Client: The target is a ferritin-like domain-containing protein from unclassified Hymenobacter, and the sequence may be one domain of it.
Target sequence: MTLGSGDNGLLNYAYLLEQLEAAFYQKVVDAFPADFTAEDKAAFVDLRDHEVIHREFFRYALGTNAYDSGGTSITFDFSSFALTTRAGVYAAARTLEDTGVAAYNGAAKLIADTTTLRLLAKIASVEARHAAFVRDQVQPGSFAASDVVADSGDAAGLDTAKTPLEVVELIAKFVPATIVATSLPTS
The binder is a nanobody, numbered sequentially along its chain.
Starting binder sequence: QVQLVESGGGLVQAGDSLRLSCAASGLTFDDYDMGWFRQAPGREREFVASIIVDLDRAYGTDSVKGRFAISRDNAKNTMYLQMNSLKPEDTAVYYCAAWNDGPSRPWSLYWGQGTQVTVSS

Here is the predicted structure of the unmutated complex.
């Protein structure tokens, strides 16, 4: 799949990330781990619905410029995640949400059109709140008091932006199809 | 308690117009982004149109562009969907949705019960 260039390329990049997140949450909703509470289930249904809303906004903004506008179905592979336990699911969600935050922060620097930048900034703010929720579920109950090493590893501001090519490399294991991102802005 | 109540659905002929309303209670419209989705039988729920409060922009899917217009009345805490030049493919249950990602909460997403729109050829 070819994401394209300029602002349309960056919108296709964001669209792919939202498709990835929506698909991940859908997979969890389709088969909740046995140790999910009713509150966990409700939260993940809400997360799935939010990602679907974001995916559809990018689909709308792209129109016929969407990389999949020809009706091509994309599939994702989450087999590298351990999704049979609550802890495994929340760790996976944290990985994807942190990657998404870094992706939006990196893409915002590369957007040429101010209207497009405002759209990305709006959705990036939502993604940051999703990441905060997921991190809160992992940290306060999982590892007791703050560990200095764990705190340094969990510092959200440390990796607040990644280039589109860095992110594409990080997510490539979840996308069986080849991602052609070589025309995306880099600076 | 947040509630969204859709109204204005019904049976119409192709080429007709309808106006849907979404009355909100338990929230202020200015604090929430709001939009319309629809679901035809056997299909996934799809985005129709929304107003993104912070962007002061209305967005709509390509299949309704130029035919549907979204608006709001802040005094009545109500959002509207004006649907013109209706087609049989617009037949669906139409849902109002509201979402707010305010800093004091991780997120919120609310759906109405839906209102049926049927467009006969």
């Amino acid at each position: 799949m070819t994401l394209g260039s300029g602002d349309n390329g960056l919108l296709n990049y964001a669209y792919l990330l939202e498709q990835l997140e929506a698909a991940f949450y859908q997979k969890v909703v389709d088969a909740f781990p046995a140790d999910f509470t009713a509150e966990d289930k409700a939260a993940f249904v809400d997360l799935r619905d939010h990602e679907v809303i974001h995916r559809e906004f990018f689909r709308y903004a792209l129109g016929t410029n969407a990389y999949d506008s020809g009706g091509t179905s994309i599939t994702f592979d989450f087999s590298s995640f351990a999704l049979t336990t609550r802890a495994g699911v929340y760790a996976a969600a944290r990985t994807l949400e942190d990657t998404g935050v870094a992706a939006y922060n990196g893409a915002a620097k590369l957007i040429a059109d101010t209207t497009t930048l405002r759209l990305l900034a709006k959705i990036a703010s939502v993604e940051a709140r999703h990441a905060a929720f997921v991190r809160d579920q992992v940290q306060p109950g999982s590892f007791a008091a703050s560990d200095v090493v764990a705190d340094s590893g969990d510092a959200a501001g440390l990796d607040t932006a990644k280039t589109p090519l860095e992110v594409v490399e990080l997510i490539a294991k979840f996308v069986p199809a080849t991602i052609v991102a070589t025309s995306l802005p880099t600076s | 308690q947040v509630q969204l109540v859709e109204s204005g659905g019904g049976l119409v002929q192709a080429g007709d117009s309808l106006r849907l309303s979404c009355a909100a209670s338990g929230l202020t419209f200015d604090d929430y982004d709001m939009g319309w989705f629809r679901q035809a039988p056997g299909r996934e729920r799809e985005f129709v149109a929304s107003i993104i409060v912070d962007l002061d922009r209305a967005y709509g899917t390509d299949s309704v562009k130029g035919r549907f217009a979204i608006s709001r009345d802040n005094a009545k805490n109500t959002m509207y969907l004006q649907m013109n030049s209706l087609k049989p493919e617009d037949t669906a249950v139409y849902y109002c949705a509201a979402w707010n990602d305010g800093p004091s909460r991780p997120w919120s997403l609310y759906w109405g019960q839906g209102t049926q729109v049927t467009v006969s050829s």
How does this design sit on the target?

Consultant: The model does not settle on a placement, so no contact can be assigned to any binder residue yet. All the structures and effects we discuss are likely, but unverified, predictions from a structural model; nothing here is measured. The starting design is the first incumbent, and each variant is judged against the incumbent of its moment.

Client: The first variant has two substitutions: D to T at position 33 in CDR1, and L to M at position 55 in CDR2. The first removes a negative charge; the second exchanges one nonpolar side chain for another. What do the predictions say?

Consultant: This pair is predicted to be deleterious, so the starting design remains the incumbent. The new side chains have no dependable contacts either, so the structure offers no explanation, and the two effects cannot be separated.

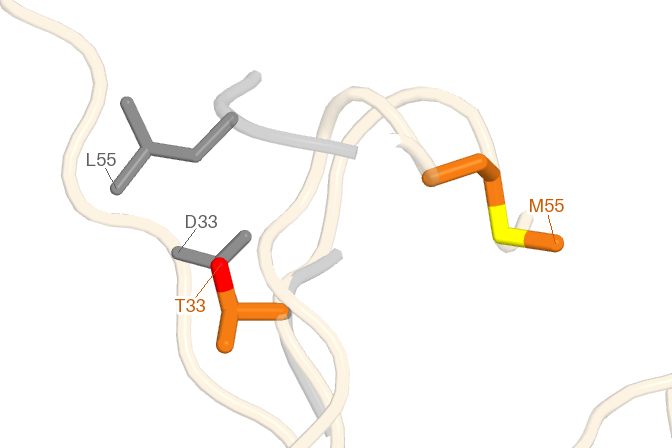
D to T at position 33 and L to M at position 55, with the old side chains in gray and the new ones in orange; no target residue, which would be blue, is close enough to be drawn. Only one of the repeated predictions is pictured each time, with dashes for its possible hydrogen bonds; the text counts only contacts that most of the models share.

Client: Next, L to I at position 55, together with D to F at position 101 in CDR3. Position 55 stays nonpolar, while position 101 goes from a small acid to a large aromatic. Does that help?

Consultant: The modelled interface deteriorates, and the incumbent stays. With the binder still not reliably placed, I can't say which substitution matters more or what either one touches.

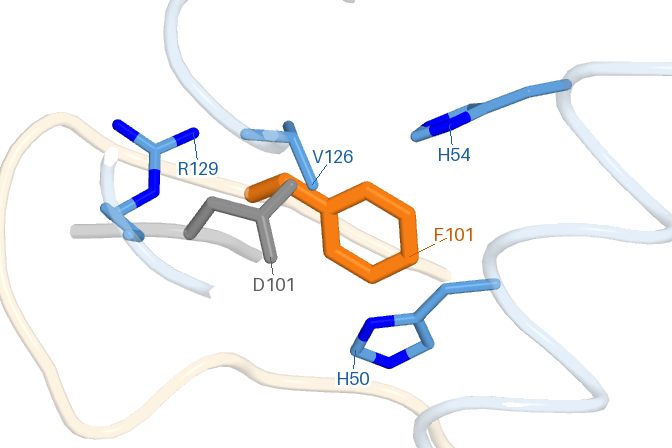
D to F at position 101, shown with target residues H50, H54, V126 and R129.

Client: What about putting acids in both loops: L to D at position 55 and P to E at position 106 in CDR3? Neither old residue has a contact we can rely on.

Consultant: Adding the two negative charges is predicted to be harmful, and this variant is not carried forward. The placement remains uncertain, so a charge-based reason would be guesswork.

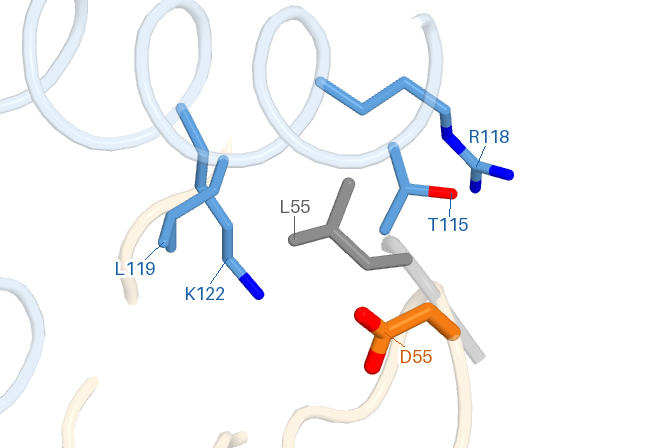
L to D at position 55, shown with target residues T115, R118, L119 and K122.

Client: Then position 106 by itself, P to I. That keeps the residue nonpolar but gives up proline's rigid ring. How does it fare?

Consultant: It is predicted to be deleterious, and here a single substitution carries the whole effect. Proline restricts the backbone in a way isoleucine does not, which may matter in this loop, but no reliable contact is there to confirm it. The incumbent is unchanged.

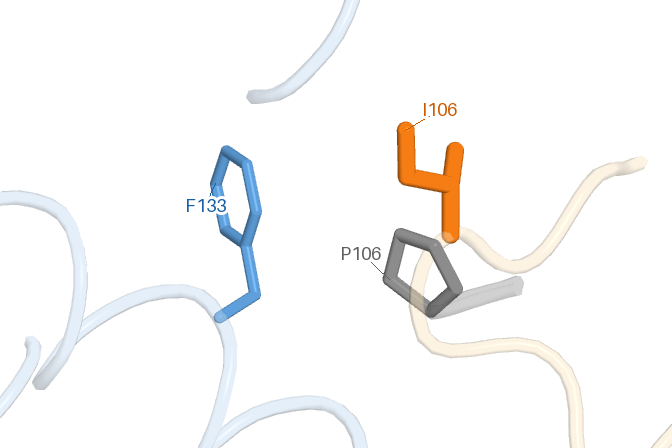
P to I at position 106, shown with target residue F133.

Client: The next variant combines Y to K at position 59 in CDR2 with S to T at position 108 in CDR3. One replaces an aromatic with a positive charge; the other is a small change between two hydroxyl residues.

Consultant: The prediction is again unfavorable, so the starting design is kept. The loss of the aromatic at position 59 is the more drastic change, but the pair was modelled together and the contacts do not divide the blame.

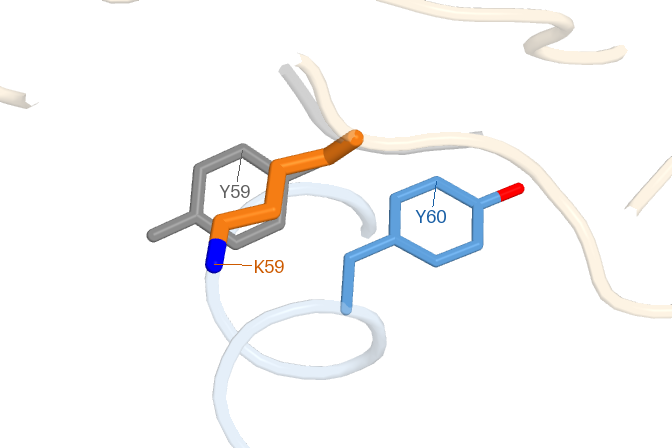
Y to K at position 59, shown with target residue Y60.

Client: And L to R at position 109, near the end of CDR3? It trades a nonpolar side chain for a long, positively charged one.

Consultant: As modelled, the interface becomes worse, and the incumbent stands. This is a single substitution, so position 109 seems to matter, though the unsettled placement doesn't show why.

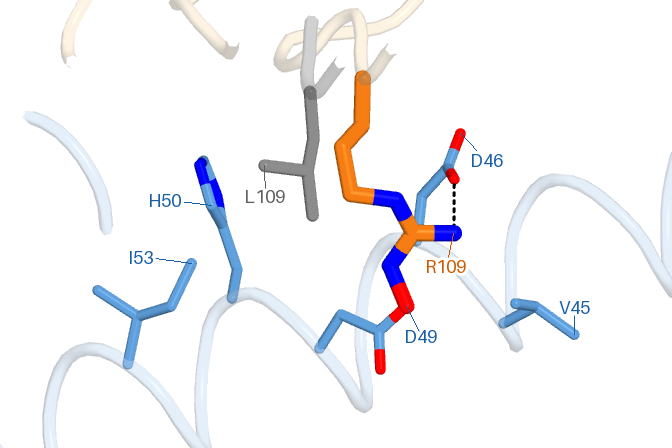
L to R at position 109, shown with target residues V45, D46, D49, H50 and I53.

Client: Now two lysines: R to K at position 57 in CDR2 and S to K at position 108 in CDR3. The first keeps its positive charge, and the second adds one. The old residues still have no dependable contacts.

Consultant: This variant is predicted to be strongly beneficial and becomes the new incumbent. The model now gives a placement with readable contacts. K108 lies at the edge of the target's D46, touching it only lightly, while K57 has no lasting contact. A positive charge near an acid is a plausible help, but so large a gain exceeds what one light contact explains, and the two lysines were not tested apart.

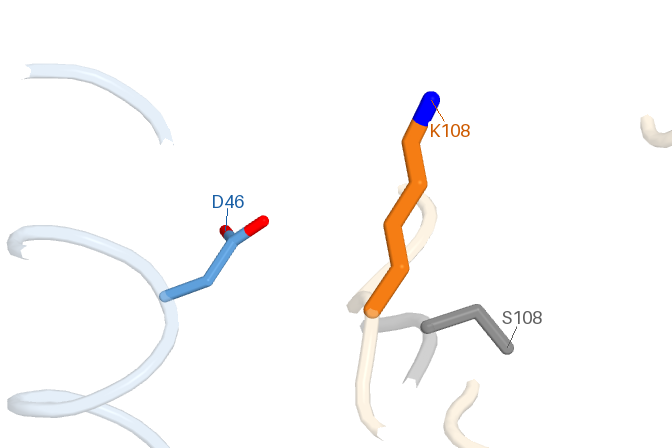
S to K at position 108, shown with target residue D46.

Client: With contacts to read, let's return to position 109. L109 rests against the target's D46, D49 and H50. What happens with L to M?

Consultant: The modelled interface improves, and this variant becomes the incumbent. M109 keeps those three neighbors and adds I53, while its backbone forms a hydrogen bond to D46. Elsewhere, the binder's framework residue E44 gains a hydrogen bond to Q26. Methionine is long, flexible and nonpolar, which probably lets it cover a little more of this surface.

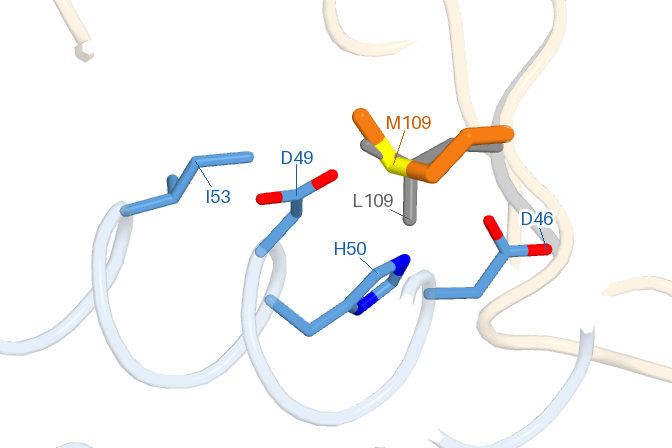
L to M at position 109, shown with target residues D46, D49, H50 and I53.

Client: Next is Y to R at position 59. In the incumbent, the side chain of Y59 hydrogen-bonds to the backbone of I53 and lies against E56, F57 and Y60. Could arginine work beside that glutamate?

Consultant: The predicted effect is strongly deleterious, so Y59 stays. R59 keeps only its contact with Y60. Two other links disappear as well: the salt bridge from the binder's R45 to D49 and the hydrogen bond from T61 to E56. Arginine is not aromatic, and it likely cannot replace tyrosine among F57 and Y60, even with an acid nearby.

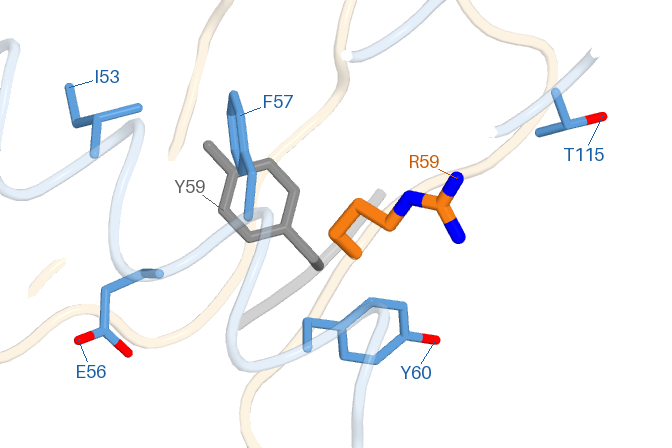
Y to R at position 59, shown with target residues I53, E56, F57, Y60 and T115.

Client: How about L to M at position 55 with D to Y at position 101? L55 lies against L119, and the backbone of D101 hydrogen-bonds to R129.

Consultant: The pair is predicted to be neutral, so the incumbent is kept. M55 holds the same contact with L119. Y101 gives up the backbone hydrogen bond but rests against V126 and R129. The larger aromatic surface may make up for the lost bond, leaving little net change.

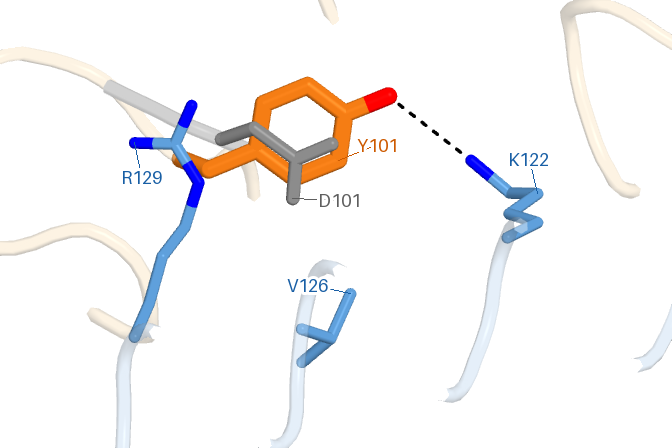
D to Y at position 101, shown with target residues K122, V126 and R129.

Client: The following variant has L to Y at position 55 and P to G at position 106. L55 still meets L119, and P106 lies against R129.

Consultant: No real change is expected, and the incumbent stays in place. Y55 reaches R118 as well as L119, whereas G106 has only a slight contact with R129. The hydrogen bonds from E44 to Q26 and from D101 to R129 are lost. The wider reach of tyrosine may offset what glycine and the lost bonds take away, but the two substitutions cannot be scored separately.

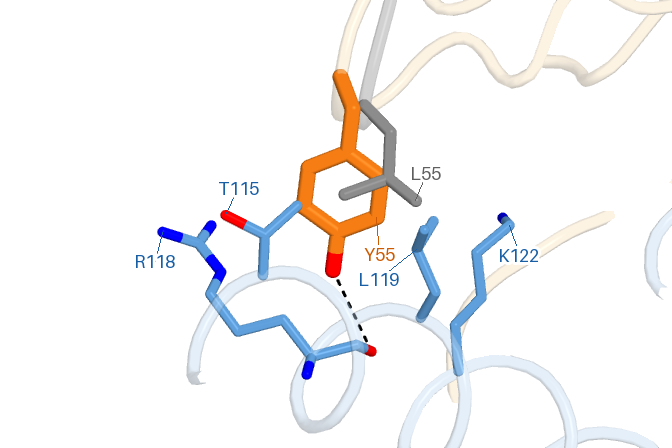
L to Y at position 55, shown with target residues T115, R118, L119 and K122.

Client: Consider A to P at position 58 in CDR2 with D to E at position 101. A58 only grazes Y60, and D101 has its backbone hydrogen bond to R129. The acid is kept but lengthened.

Consultant: This one looks harmless in the predictions, without being better, so it is not carried forward. P58 touches Y60 as lightly as alanine did. E101 exchanges the backbone hydrogen bond for a salt bridge with R129 and a contact with V126. Meanwhile, Y59 loses its hydrogen bond to the I53 backbone. Gains and losses appear to balance.

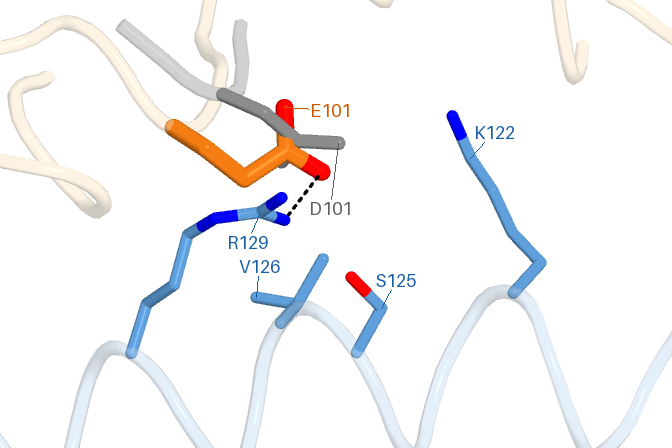
D to E at position 101, shown with target residues K122, S125, V126 and R129.

Client: Now the tip of CDR3: P to G at position 103 and S to P at position 104. Neither P103 nor S104 has a steady contact with the target. Does moving the proline along by one matter?

Consultant: It is predicted to be beneficial, and the variant becomes the incumbent. The backbone of G103 now hydrogen-bonds to R129, P104 comes near that residue, and P106 gains contact with V126. There is a cost: W107 loses its backbone hydrogen bond to H50, and M109 no longer touches H50. Glycine is flexible and proline rigid, so the loop has probably changed shape, but the pair must share the credit.

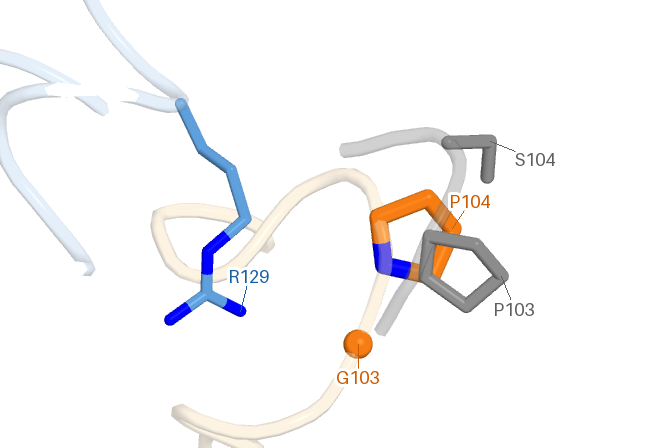
P to G at position 103 and S to P at position 104, shown with target residue R129.

Client: What does a smaller step do, I to V at position 52 in CDR2? I52 lies against F57.

Consultant: The effect is predicted to be neutral, and the incumbent is retained. V52 keeps the contact with F57. Both side chains are nonpolar and differ little in size, which likely explains why so little changes.

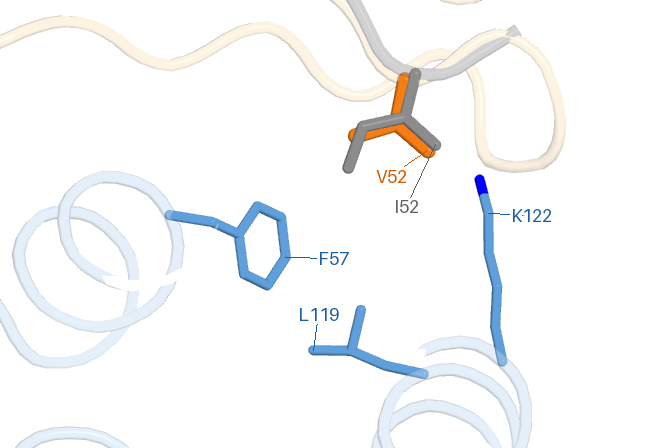
I to V at position 52, shown with target residues F57, L119 and K122.

Client: Next, D to Y at position 33 and M to N at position 109. D33 forms a salt bridge with K122. M109 has its backbone hydrogen bond to D46 and touches D46, D49 and I53.

Consultant: The modelled interface deteriorates sharply, so both old residues stay. Y33 still touches K122 but cannot form a salt bridge. N109 hydrogen-bonds to D46 and H50, yet loses contact with D49 and I53. Some CDR2 residues gain contacts, but Y59 loses its hydrogen bond to the I53 backbone and its contact with E56, and D101 loses V126. The lost charge pairing and nonpolar contact both plausibly hurt, in proportions the model cannot separate.

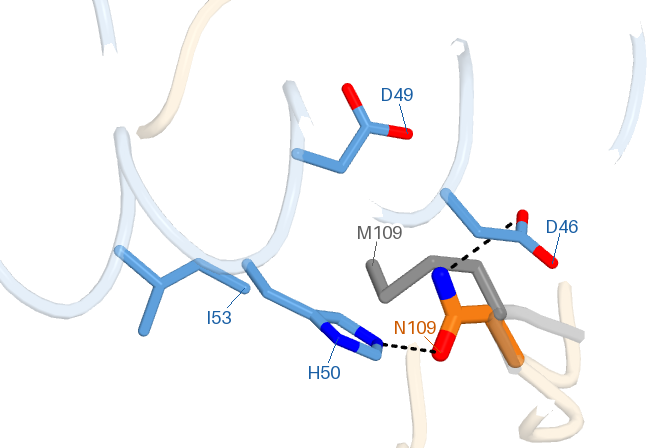
M to N at position 109, shown with target residues D46, D49, H50 and I53.

Client: And G to N at position 103 with W to G at position 107? The backbone of G103 bonds to R129, and W107 covers D46, L47, H50, H130 and F133.

Consultant: A strongly deleterious effect is predicted, and the incumbent does not change. N103 has no steady contact, and G107 only brushes D46, H50 and H130. D101 also loses its salt bridge with K122 and its contact with V126. New contacts from D54, L55 and P106 do not compensate. Losing the broad tryptophan surface is a likely contributor, but the substitution at 103 came with it.

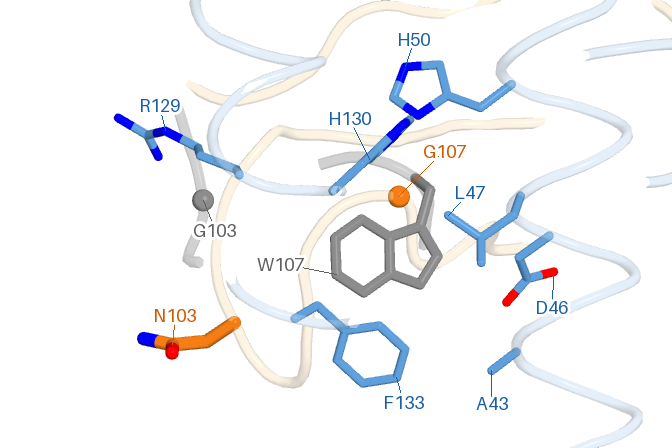
G to N at position 103 and W to G at position 107, shown with target residues A43, D46, L47, H50, R129, H130 and F133.

Client: Finally, position 59 again, with Y to W. Y59 still hydrogen-bonds to the I53 backbone and lies against E56, F57 and Y60. Tryptophan is also aromatic, and larger.

Consultant: Even so, it is predicted to be deleterious, and Y59 remains. W59 touches I53, E56, F57 and Y60, but the hydrogen bond to the I53 backbone is gone, as is the one from T61 to E56. Aromatic surface alone is apparently not enough here; tyrosine's hydroxyl seems to matter too.

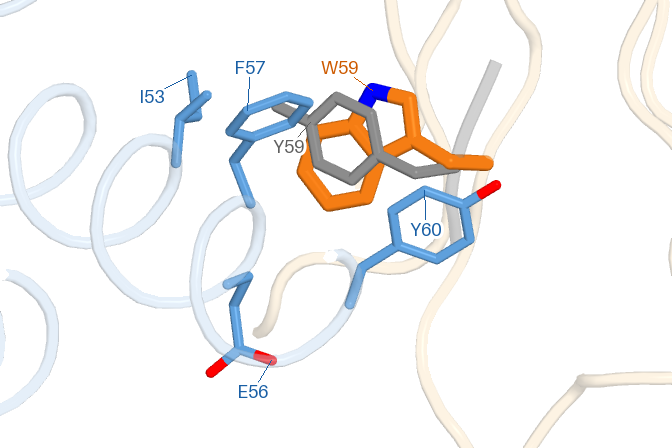
Y to W at position 59, shown with target residues I53, E56, F57 and Y60.

Client: So which design is the overall best?

Consultant: It is the variant with G103 and P104, which also carries K57, K108 and M109. It is predicted to be far better than the starting design, with a confidently modelled interface.
Final binder sequence: QVQLVESGGGLVQAGDSLRLSCAASGLTFDDYDMGWFRQAPGREREFVASIIVDLDKAYGTDSVKGRFAISRDNAKNTMYLQMNSLKPEDTAVYYCAAWNDGGPRPWKMYWGQGTQVTVSS

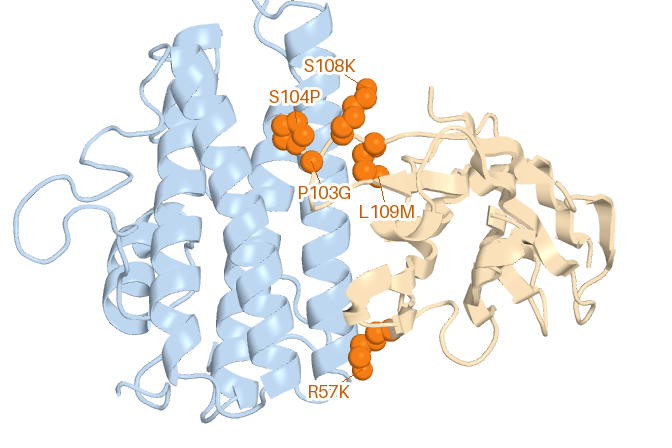
The whole final complex, with the target in pale blue, the binder in pale orange, and the side chains that differ from the start as orange spheres.

Client: What does this target want from a binder?

Consultant: The predictions favor a binder that sets nonpolar and aromatic side chains among the target's helices and pairs charges around them. Position 59 wants tyrosine: arginine and tryptophan each fare worse alone. Position 109 favors methionine over leucine, and arginine there is harmful in the starting design; asparagine also looks poor, though only alongside a change at 33. W107 covers a broad patch around H50 and F133 and is best kept, although its loss was modelled only together with that of G103.

Acids suit the side facing K122 and R129. D33 and D54 pair with K122, and so does D101, whose backbone also bonds to R129. Position 101 tolerates glutamate or tyrosine in paired variants, so aspartate is not strictly required. In the framework, E44 pairs with R48, R45 with D49, and D62 with R59, so those charges are worth preserving.

Positions 52 and 55 lie against F57 and L119 respectively. Valine is fine at 52, and methionine or tyrosine looks tolerable at 55, though 55 was never changed alone. At 106, proline is safer than isoleucine. Lysines at 57 and 108, and glycine followed by proline at 103 and 104, are favored as pairs, with the credit within each pair unresolved. Above all, avoid giving up the aromatic contacts of CDR2 and CDR3 for small or charged side chains.